The target, a cyclophilin-like domain-containing protein from a Myxococcales bacterium: MRSIRARRHSGFAVATLLSLGVAWAGPPATVQSSAGPTPKEQTVTRIHLIAGAQTFTAVLDDTRAARDFARLLPLDLTLSDYAGTEKVADLPRRLSTEGAPAAYAAAAGDLTYYAPWGNLAVFYKPFRSASGLVRLGHIQGGHVASLEGRVRVERVAAPR

The starting design, a 64-residue minibinder: MREERIKELKKKIKFLEKQMKKARELKESGKPMTEEQKELTSVLGYAEMLNSYLEAKKELKELE

Modelled complex:
Amino acid sequence: MRSIRARRHSGFAVATLLSLGVAWAGPPATVQSSAGPTPKEQTVTRIHLIAGAQTFTAVLDDTRAARDFARLLPLDLTLSDYAGTEKVADLPRRLSTEGAPAAYAAAAGDLTYYAPWGNLAVFYKPFRSASGLVRLGHIQGGHVASLEGRVRVERVAAPR
Amino acid sequence: MREERIKELKKKIKFLEKQMKKARELKESGKPMTEEQKELTSVLGYAEMLNSYLEAKKELKELE
């Protein structure tokens, strides 16, 4: 029968068959395809808040306000605590609140922007939902009550 | 009772508007502030006034 000679044996470019089989099985090219969307790397913006010998790390949200804040860094701020309510510092520019909820209920450790005053506010106690309060991120470790006075704020270089 | 509540809400709203205006003026002046004035202009102090104001306006709208 003539069917055998044509299809199974005409592929005696054995090198071609071997290279096709190995090359296509090895790397799933679709994983690295430029046409396929790669999962967007969750780029976490970390900052340091440096008060004397203490360094606090905060993770910034992926929001317009948080990105605007990050663009101001590095900053030297003076955080003040008034009557044990909140720790605040003036910012050199106002942040965009585009896309932010109209109000926010702060948690202890939150780094926020208070739009009515255009200032940074660090909460060390929870607060009920407040109109004009915008979360920027959260300070890790939770001992923010000692964060006061002269504070250097800077971005942490992204890990490789 | 409804009529008395409306009267109470209008009075509260007027008072809060006056206090919030005062707080903004103090903040803008840049002058040294008393402890009472600092409380009025603090984030927590001003946020409580603003929340109370918005709640009162909402309730008044529902009753009128």

The site lay across several target strands, carrying E86, V88, D90 and Y114, and the loops around them, carrying Y82, W117 and the stretch from F127 to S131. The binder's first helix rested A23, R24 and K27 against target W117, and its second helix hydrogen-bonded to the same tryptophan through the backbone of T41. The third helix covered target Y114 and F127 and reached S131.

All structures and binding effects described here were predicted by computation, and none was measured. Each candidate was compared with the reference, the best design up to that point. Replacements are always in the binder, and residues numbered above 64 are always the target's.

## Candidate 1: F15Y, N51D

F15 had no stable contact with the target, while N51 hydrogen-bonded to the backbone of S129 and S131. With F15Y and N51D, the design was more likely to bind, by the model, and became the reference. D51 bonded to both the backbone and side chain of S131, although binder L50 lost its contact there. Y15 stayed out of the interface, so the gain probably came from the carboxylate, a good acceptor for backbone amides and serine hydroxyls.

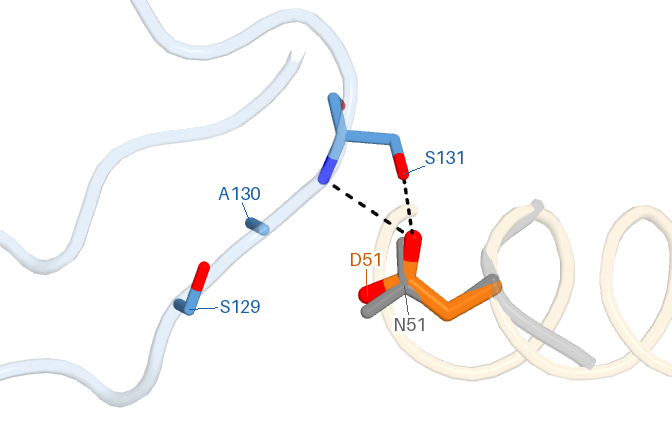
N51D beside target S129, A130 and S131, with the old binder laid onto the new pose, the old side chain gray, the new one orange and target residues blue. Here and below, any dashes link polar atoms that lie close in one sampled model; the text follows the consensus of the predictions, so the two can differ.

## Candidate 2: R24V, E48K

R24V replaced an arginine lying against W117, and E48K a glutamate that grazed R128. The model judged this candidate less likely to bind. Both contacts persisted, so they did not explain the decline, though a lysine near the positive R128 may have been unfavorable.

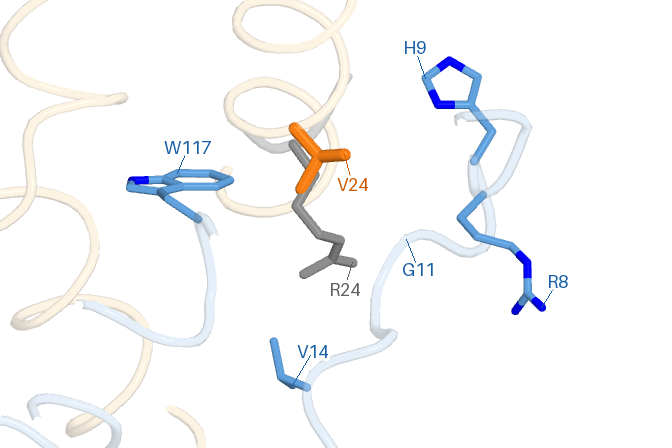
R24V with target W117, R8, H9, G11 and V14.

## Candidate 3: S29R, S42K

S29 in the first helix had no lasting partner, and S42, in the loop before the third helix, sat against Y82. Predicted binding became far less likely with S29R and S42K. The binder could not be placed reliably, leaving no contacts to inspect. A long, charged lysine may have fitted poorly beside Y82.

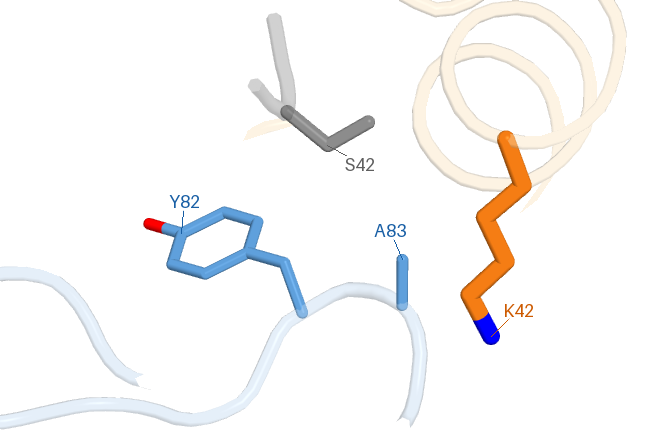
S42K near target Y82 and A83, with the variant laid onto the earlier design's pose.

## Candidate 4: K27L, E28N

K27L removed a lysine that leaned on W117 and formed a salt bridge with D90, while E28N changed a neighbor outside the interface. The candidate was far less likely to bind, by the model, and its position was uncertain. Losing the salt bridge was the likelier cause, since leucine can pack against a ring but cannot pair with a carboxylate.

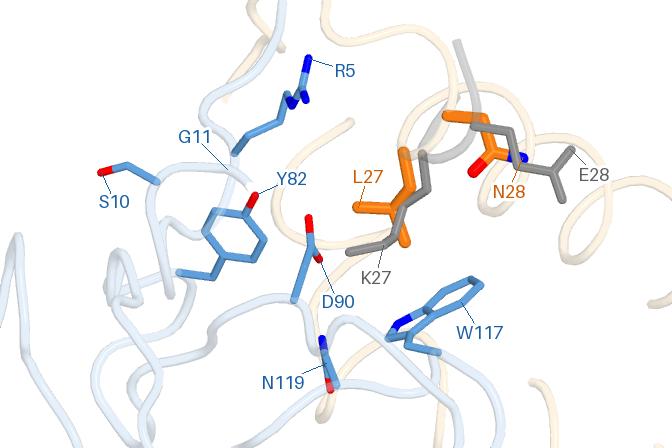
K27L and E28N with target residues including Y82, D90, W117 and N119.

## Candidate 5: T41W, V43I

T41 bonded through its backbone to W117, and V43 nestled against E86 and Y114. Together, T41W and V43I sharply lowered the computed likelihood of binding. No dependable pose emerged. A bulky tryptophan may have kept the backbone from approaching W117, but its effect could not be separated from the isoleucine's.

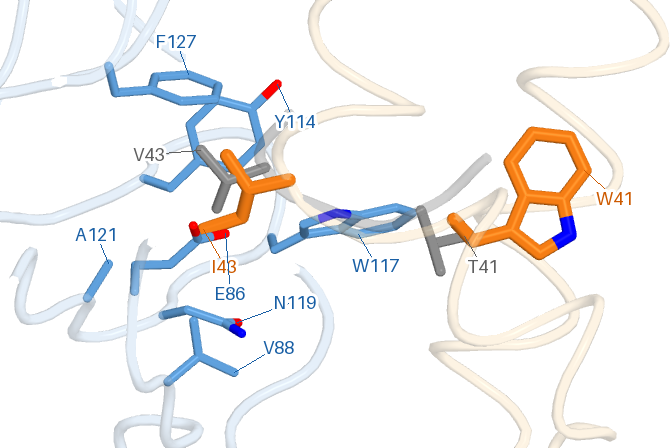
V43I and T41W among target E86, V88, Y114, W117 and F127.

## Candidate 6: E28Q, L54F

E28Q altered a residue with no regular target contact, and L54F one that only brushed S131. The model rated the result far less likely to bind. The binder shifted on the target, and neither new residue found a steady partner. The larger ring may have disturbed the seating of the third helix, but the contacts did not establish a cause.

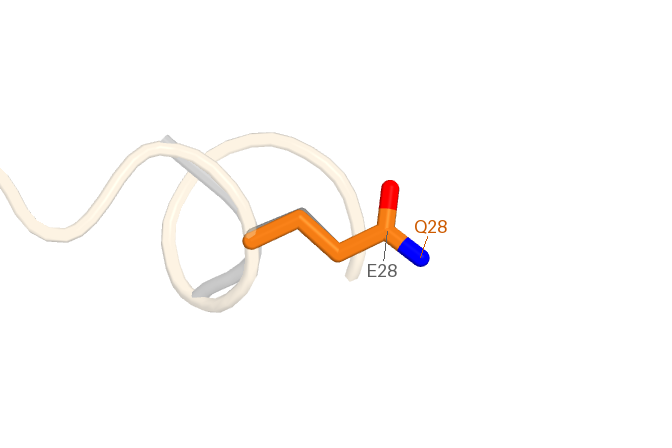
E28Q with the old binder laid onto the new pose and no target residue close enough to be drawn.

## Candidate 7: E28F, D51T

E28F changed the same unengaged glutamate, while D51T replaced the aspartate holding the backbone and side chain of S131. Binding was predicted to be much less likely. F28 reached W117, but T51 kept only the bond to the S131 backbone. This suggested that the aspartate's hold mattered more than extra aromatic packing, although every candidate that replaced E28 also fared badly.

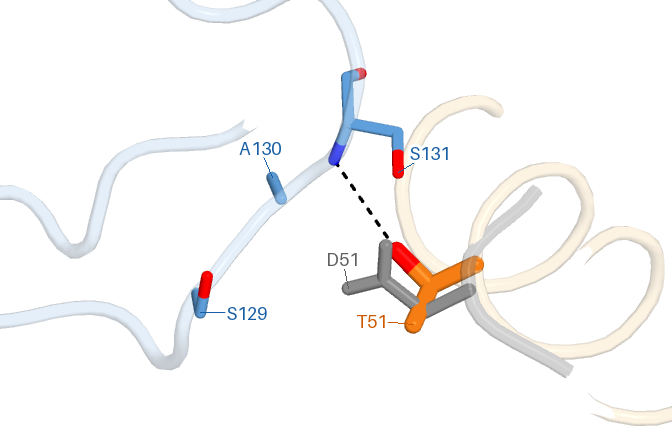
D51T beside target S129, A130 and S131.

## Candidate 8: R5E, V43I, L44S

R5 lay outside the interface, V43 touched E86 and Y114, and L44 rested on F127. The combination of R5E, V43I and L44S was more likely to bind, by the model, and all three were carried forward.

I43 extended its contacts to F127, S44 still touched that ring, and E5 had no partner. Elsewhere, binder R24 bonded to the P116 backbone while nearing the like-charged R94, and binder A47 stopped packing against Y114. Position 44 evidently did not need a large hydrophobic side chain, but no single replacement could be credited.

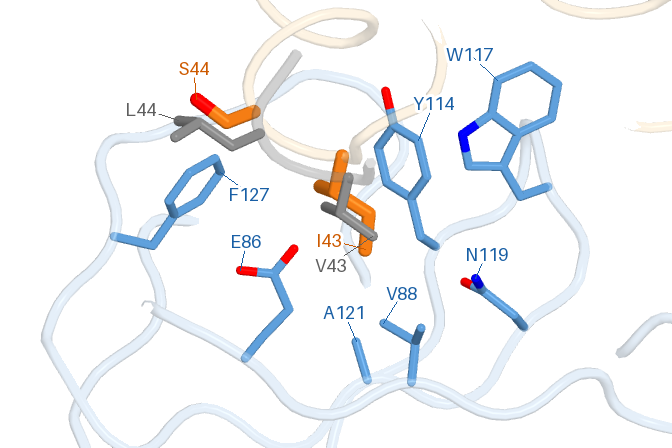
V43I and L44S with target E86, V88, Y114 and F127.

## Candidate 9: K27E, I43Q

K27E reversed the charge of the lysine beside D90 and W117, and I43Q put an amide where isoleucine met E86, Y114 and F127. The modelled chance of binding fell steeply, and no trustworthy pose remained. Either could have been responsible: glutamate would repel D90, and glutamine would bring polar atoms into a largely hydrophobic hollow.

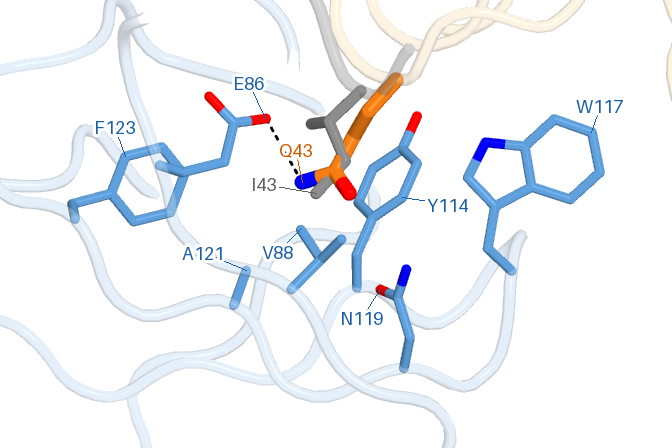
I43Q among target E86, V88, Y114, A121 and F123.

## Candidate 10: S44Y, A47L

S44 touched F127, and A47 hydrogen-bonded through its backbone to Y114. Enlarging both, with S44Y and A47L, left the design far less likely to bind in the prediction. The model could not settle on a placement. The helix ran close to the target here, so the larger side chains probably lacked room.

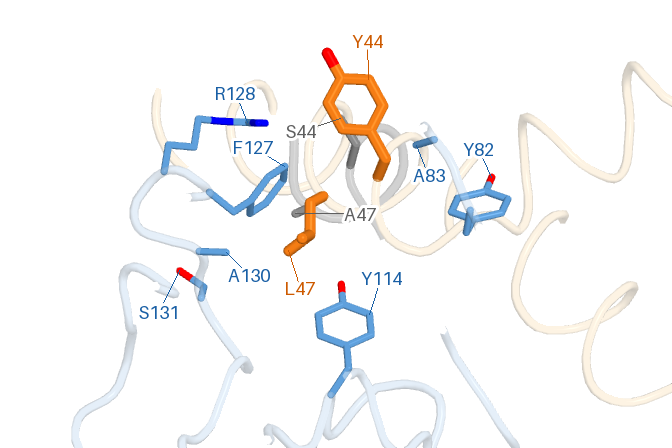
A47L and S44Y with target Y82, Y114, F127, R128 and S131.

## Candidate 11: E39A, I43V

E39A trimmed a second-helix glutamate that had no stable partner, and I43V restored valine where isoleucine contacted E86, Y114 and F127. The model found this candidate more likely to bind, and it became the reference.

V43 fitted against E86, V88, Y114 and A121, and the backbones of binder V43 and S44 both bonded to E86. A39 only grazed Y82, but binder M33 and K38 now packed against that ring, while T41 lost a hydrogen bond to it. Binder R24 left R94 and gave up its bond to P116. The smaller valine plausibly let the start of the third helix, with its free backbone amides, settle onto E86, though E39A may have contributed too.

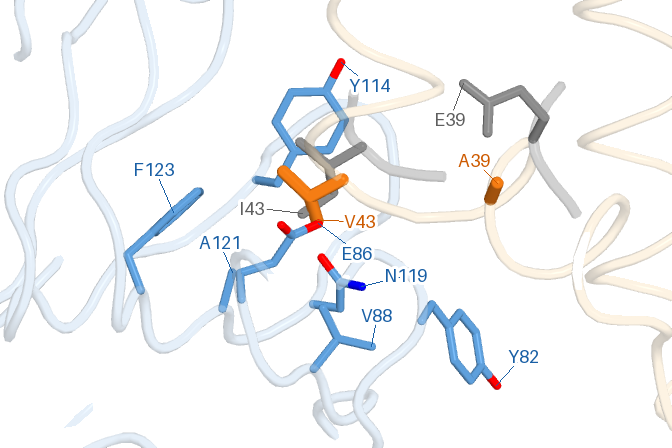
I43V and E39A with target Y82, E86, V88, Y114 and A121.

## Candidate 12: T41Y, S42G, D51K

In the reference, the T41 backbone bonded to W117, S42 touched Y82, and D51 held S131 while also forming a salt bridge with R128. With T41Y, S42G and D51K, binding was far less likely by the model, and the pose was unresolved. Added bulk at 41, a more flexible loop at 42 and a positive charge facing R128 were all plausible causes.

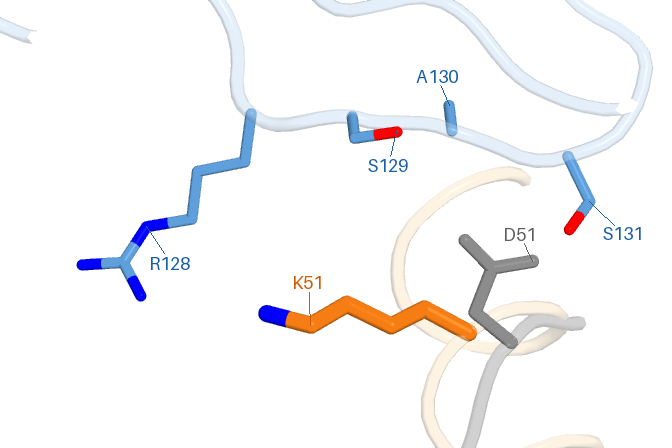
D51K beside target R128, S129, A130 and S131.

## Candidate 13: S42E, Y46Q, E48R

S42E changed the serine on Y82, and Y46Q removed a ring spanning Y114, P116 and W117. E48R replaced a glutamate that lay against F127 and paired with R128. The candidate came out far less likely to bind in the model, with no reliable placement. Lost aromatic packing and repulsion from R128 could each have contributed, as could the longer side chain at 42.

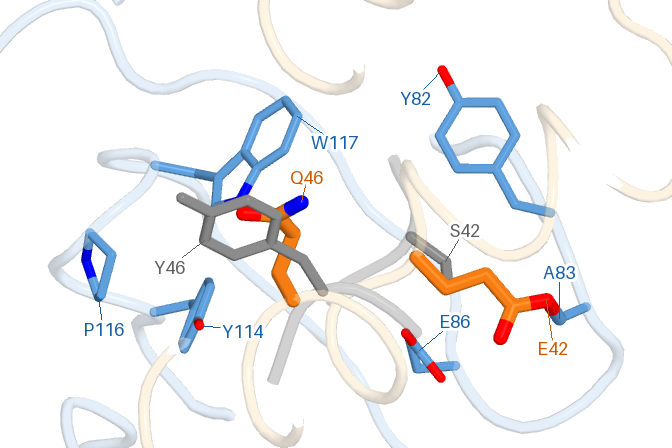
S42E and Y46Q with target Y82, E86, Y114, P116 and W117.

## Candidate 14: A23R, V43I

A23 sat against W117, and V43 filled the hollow by V88, Y114 and A121 while bonding to E86. A23R with V43I made predicted binding much less likely.

R23 barely reached W117. I43 traded A121 for F127, the hydrogen bonds from binder positions 43 and 44 to E86 disappeared, and S42 left Y82. Binder R24 again bonded to P116 and approached R94. This resembled the earlier isoleucine design, suggesting that the extra carbon lifted the helix off its E86 bonds. Since isoleucine had been tolerated in candidate 8, the arginine may have accounted for much of the drop.

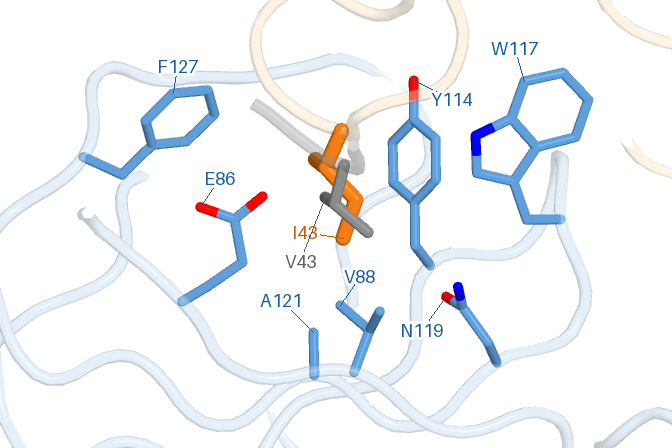
V43I among target E86, V88, Y114, A121 and F127.

## Candidate 15: V43L, L54K

V43L replaced the valine in the same hollow, and L54K the leucine at the edge of S131. By the model, this design was less likely to bind. K54 packed against S131, while L43 touched F123 and F127 instead of V88 and A121. The backbone bonds to E86 were lost, as were the contacts of binder M33 and K38 with Y82. Leucine seemed to offer suitable chemistry in a shape that seated less well.

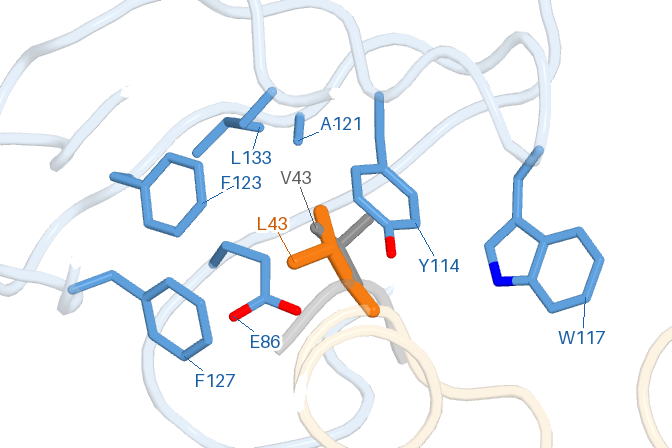
V43L with target E86, Y114, A121, F123, F127 and L133.

## Candidate 16: K27E, V43D, A47L

K27 paired with D90, V43 lay in the hollow beside E86, and A47 packed against Y114 and F127 with backbone bonds to Y114 and R128. After K27E, V43D and A47L, the computed likelihood of binding was far lower. No pose could be trusted. Each new acid would have faced a target acid, and leucine probably crowded the alanine's space.

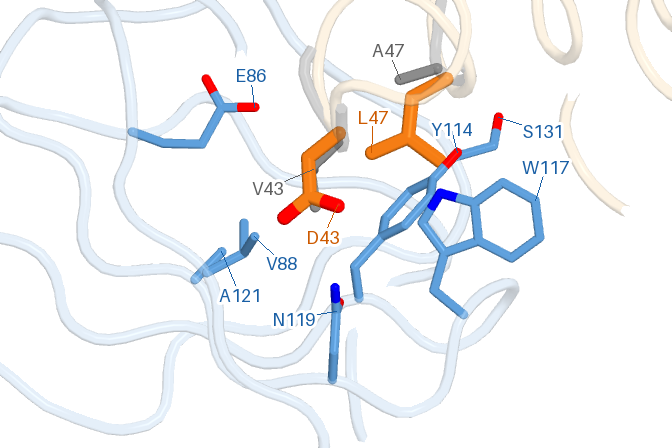
V43D and A47L near target E86, V88, Y114 and S131, with the variant laid onto the earlier design's pose.

## Candidate 17: S42L, S44H

S42L replaced the serine on Y82, and S44H the serine that touched F127 and bonded to E86 through both backbone and side chain. The model considered the pair far less likely to bind. L42 still met Y82, and H44 packed against A83, T85 and F127 and bonded to T85 and E86. However, binder V43 lost its hold on E86, and M33 left Y82. The larger residues apparently gained local contacts at the expense of the helix's seating.

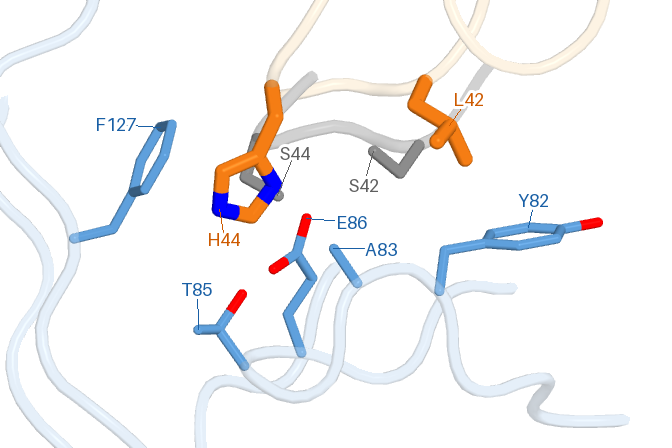
S44H and S42L with target Y82, A83, T85, E86 and F127.

## Candidate 18: R24K, K38Q

R24 rested on W117 and K38 on Y82. With R24K and K38Q, the design was about as likely to bind as before, by the model, and the reference was kept. Both new residues retained those contacts, though binder V43 lost touch with V88. These positions probably relied on a side-chain stem lying against a ring more than on a particular end group.

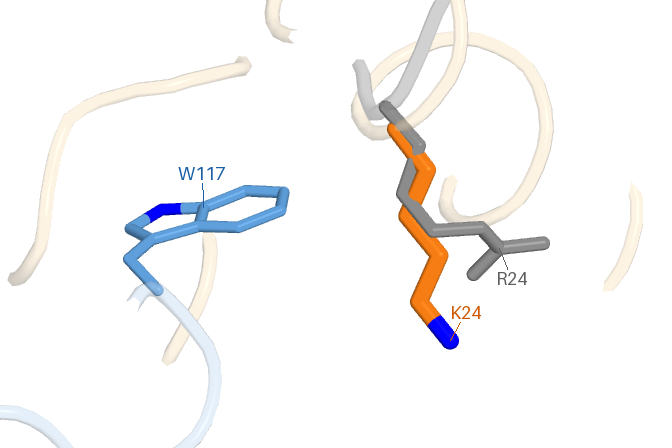
R24K beside target W117.

## The best design and what the target favors

Candidate 11 was the best overall, carrying R5E, F15Y, E39A, L44S and N51D. By the model it was far more likely to bind than the starting design, and its interface was predicted with confidence.

Its sequence: MREEEIKELKKKIKYLEKQMKKARELKESGKPMTEEQKALTSVSGYAEMLDSYLEAKKELKELE

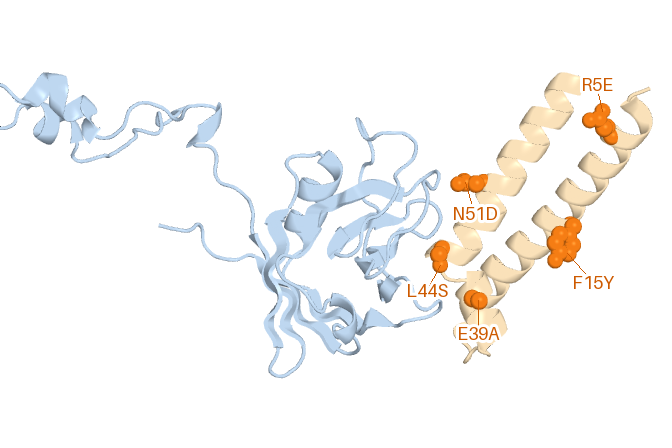
The whole final complex, with the target pale blue, the binder pale orange and the side chains that differ from the start as orange spheres.

Because replacements always came in groups, the preferences at single positions remain inferences. The predictions favored a third helix seated close to the target on small residues: valine at 43 in the hollow by V88, Y114 and A121, serine at 44 bonding to E86, and alanine at 47 against Y114 and F127. In the binder they also favored keeping the aromatic Y46, the compact A23 and T41 around target W117, and the small S42 against target Y82. Positions 24 and 38 accepted other long, polar side chains.

Around that core, the predictions favored complementary charges, with lysine at 27 facing D90, glutamate at 48 facing R128, and aspartate at 51 engaging both R128 and S131. They disfavored reversing those charges, putting a polar residue at 43, or adding bulk at 23, 41, 42, 44 or 47, even when the larger side chain made new contacts of its own.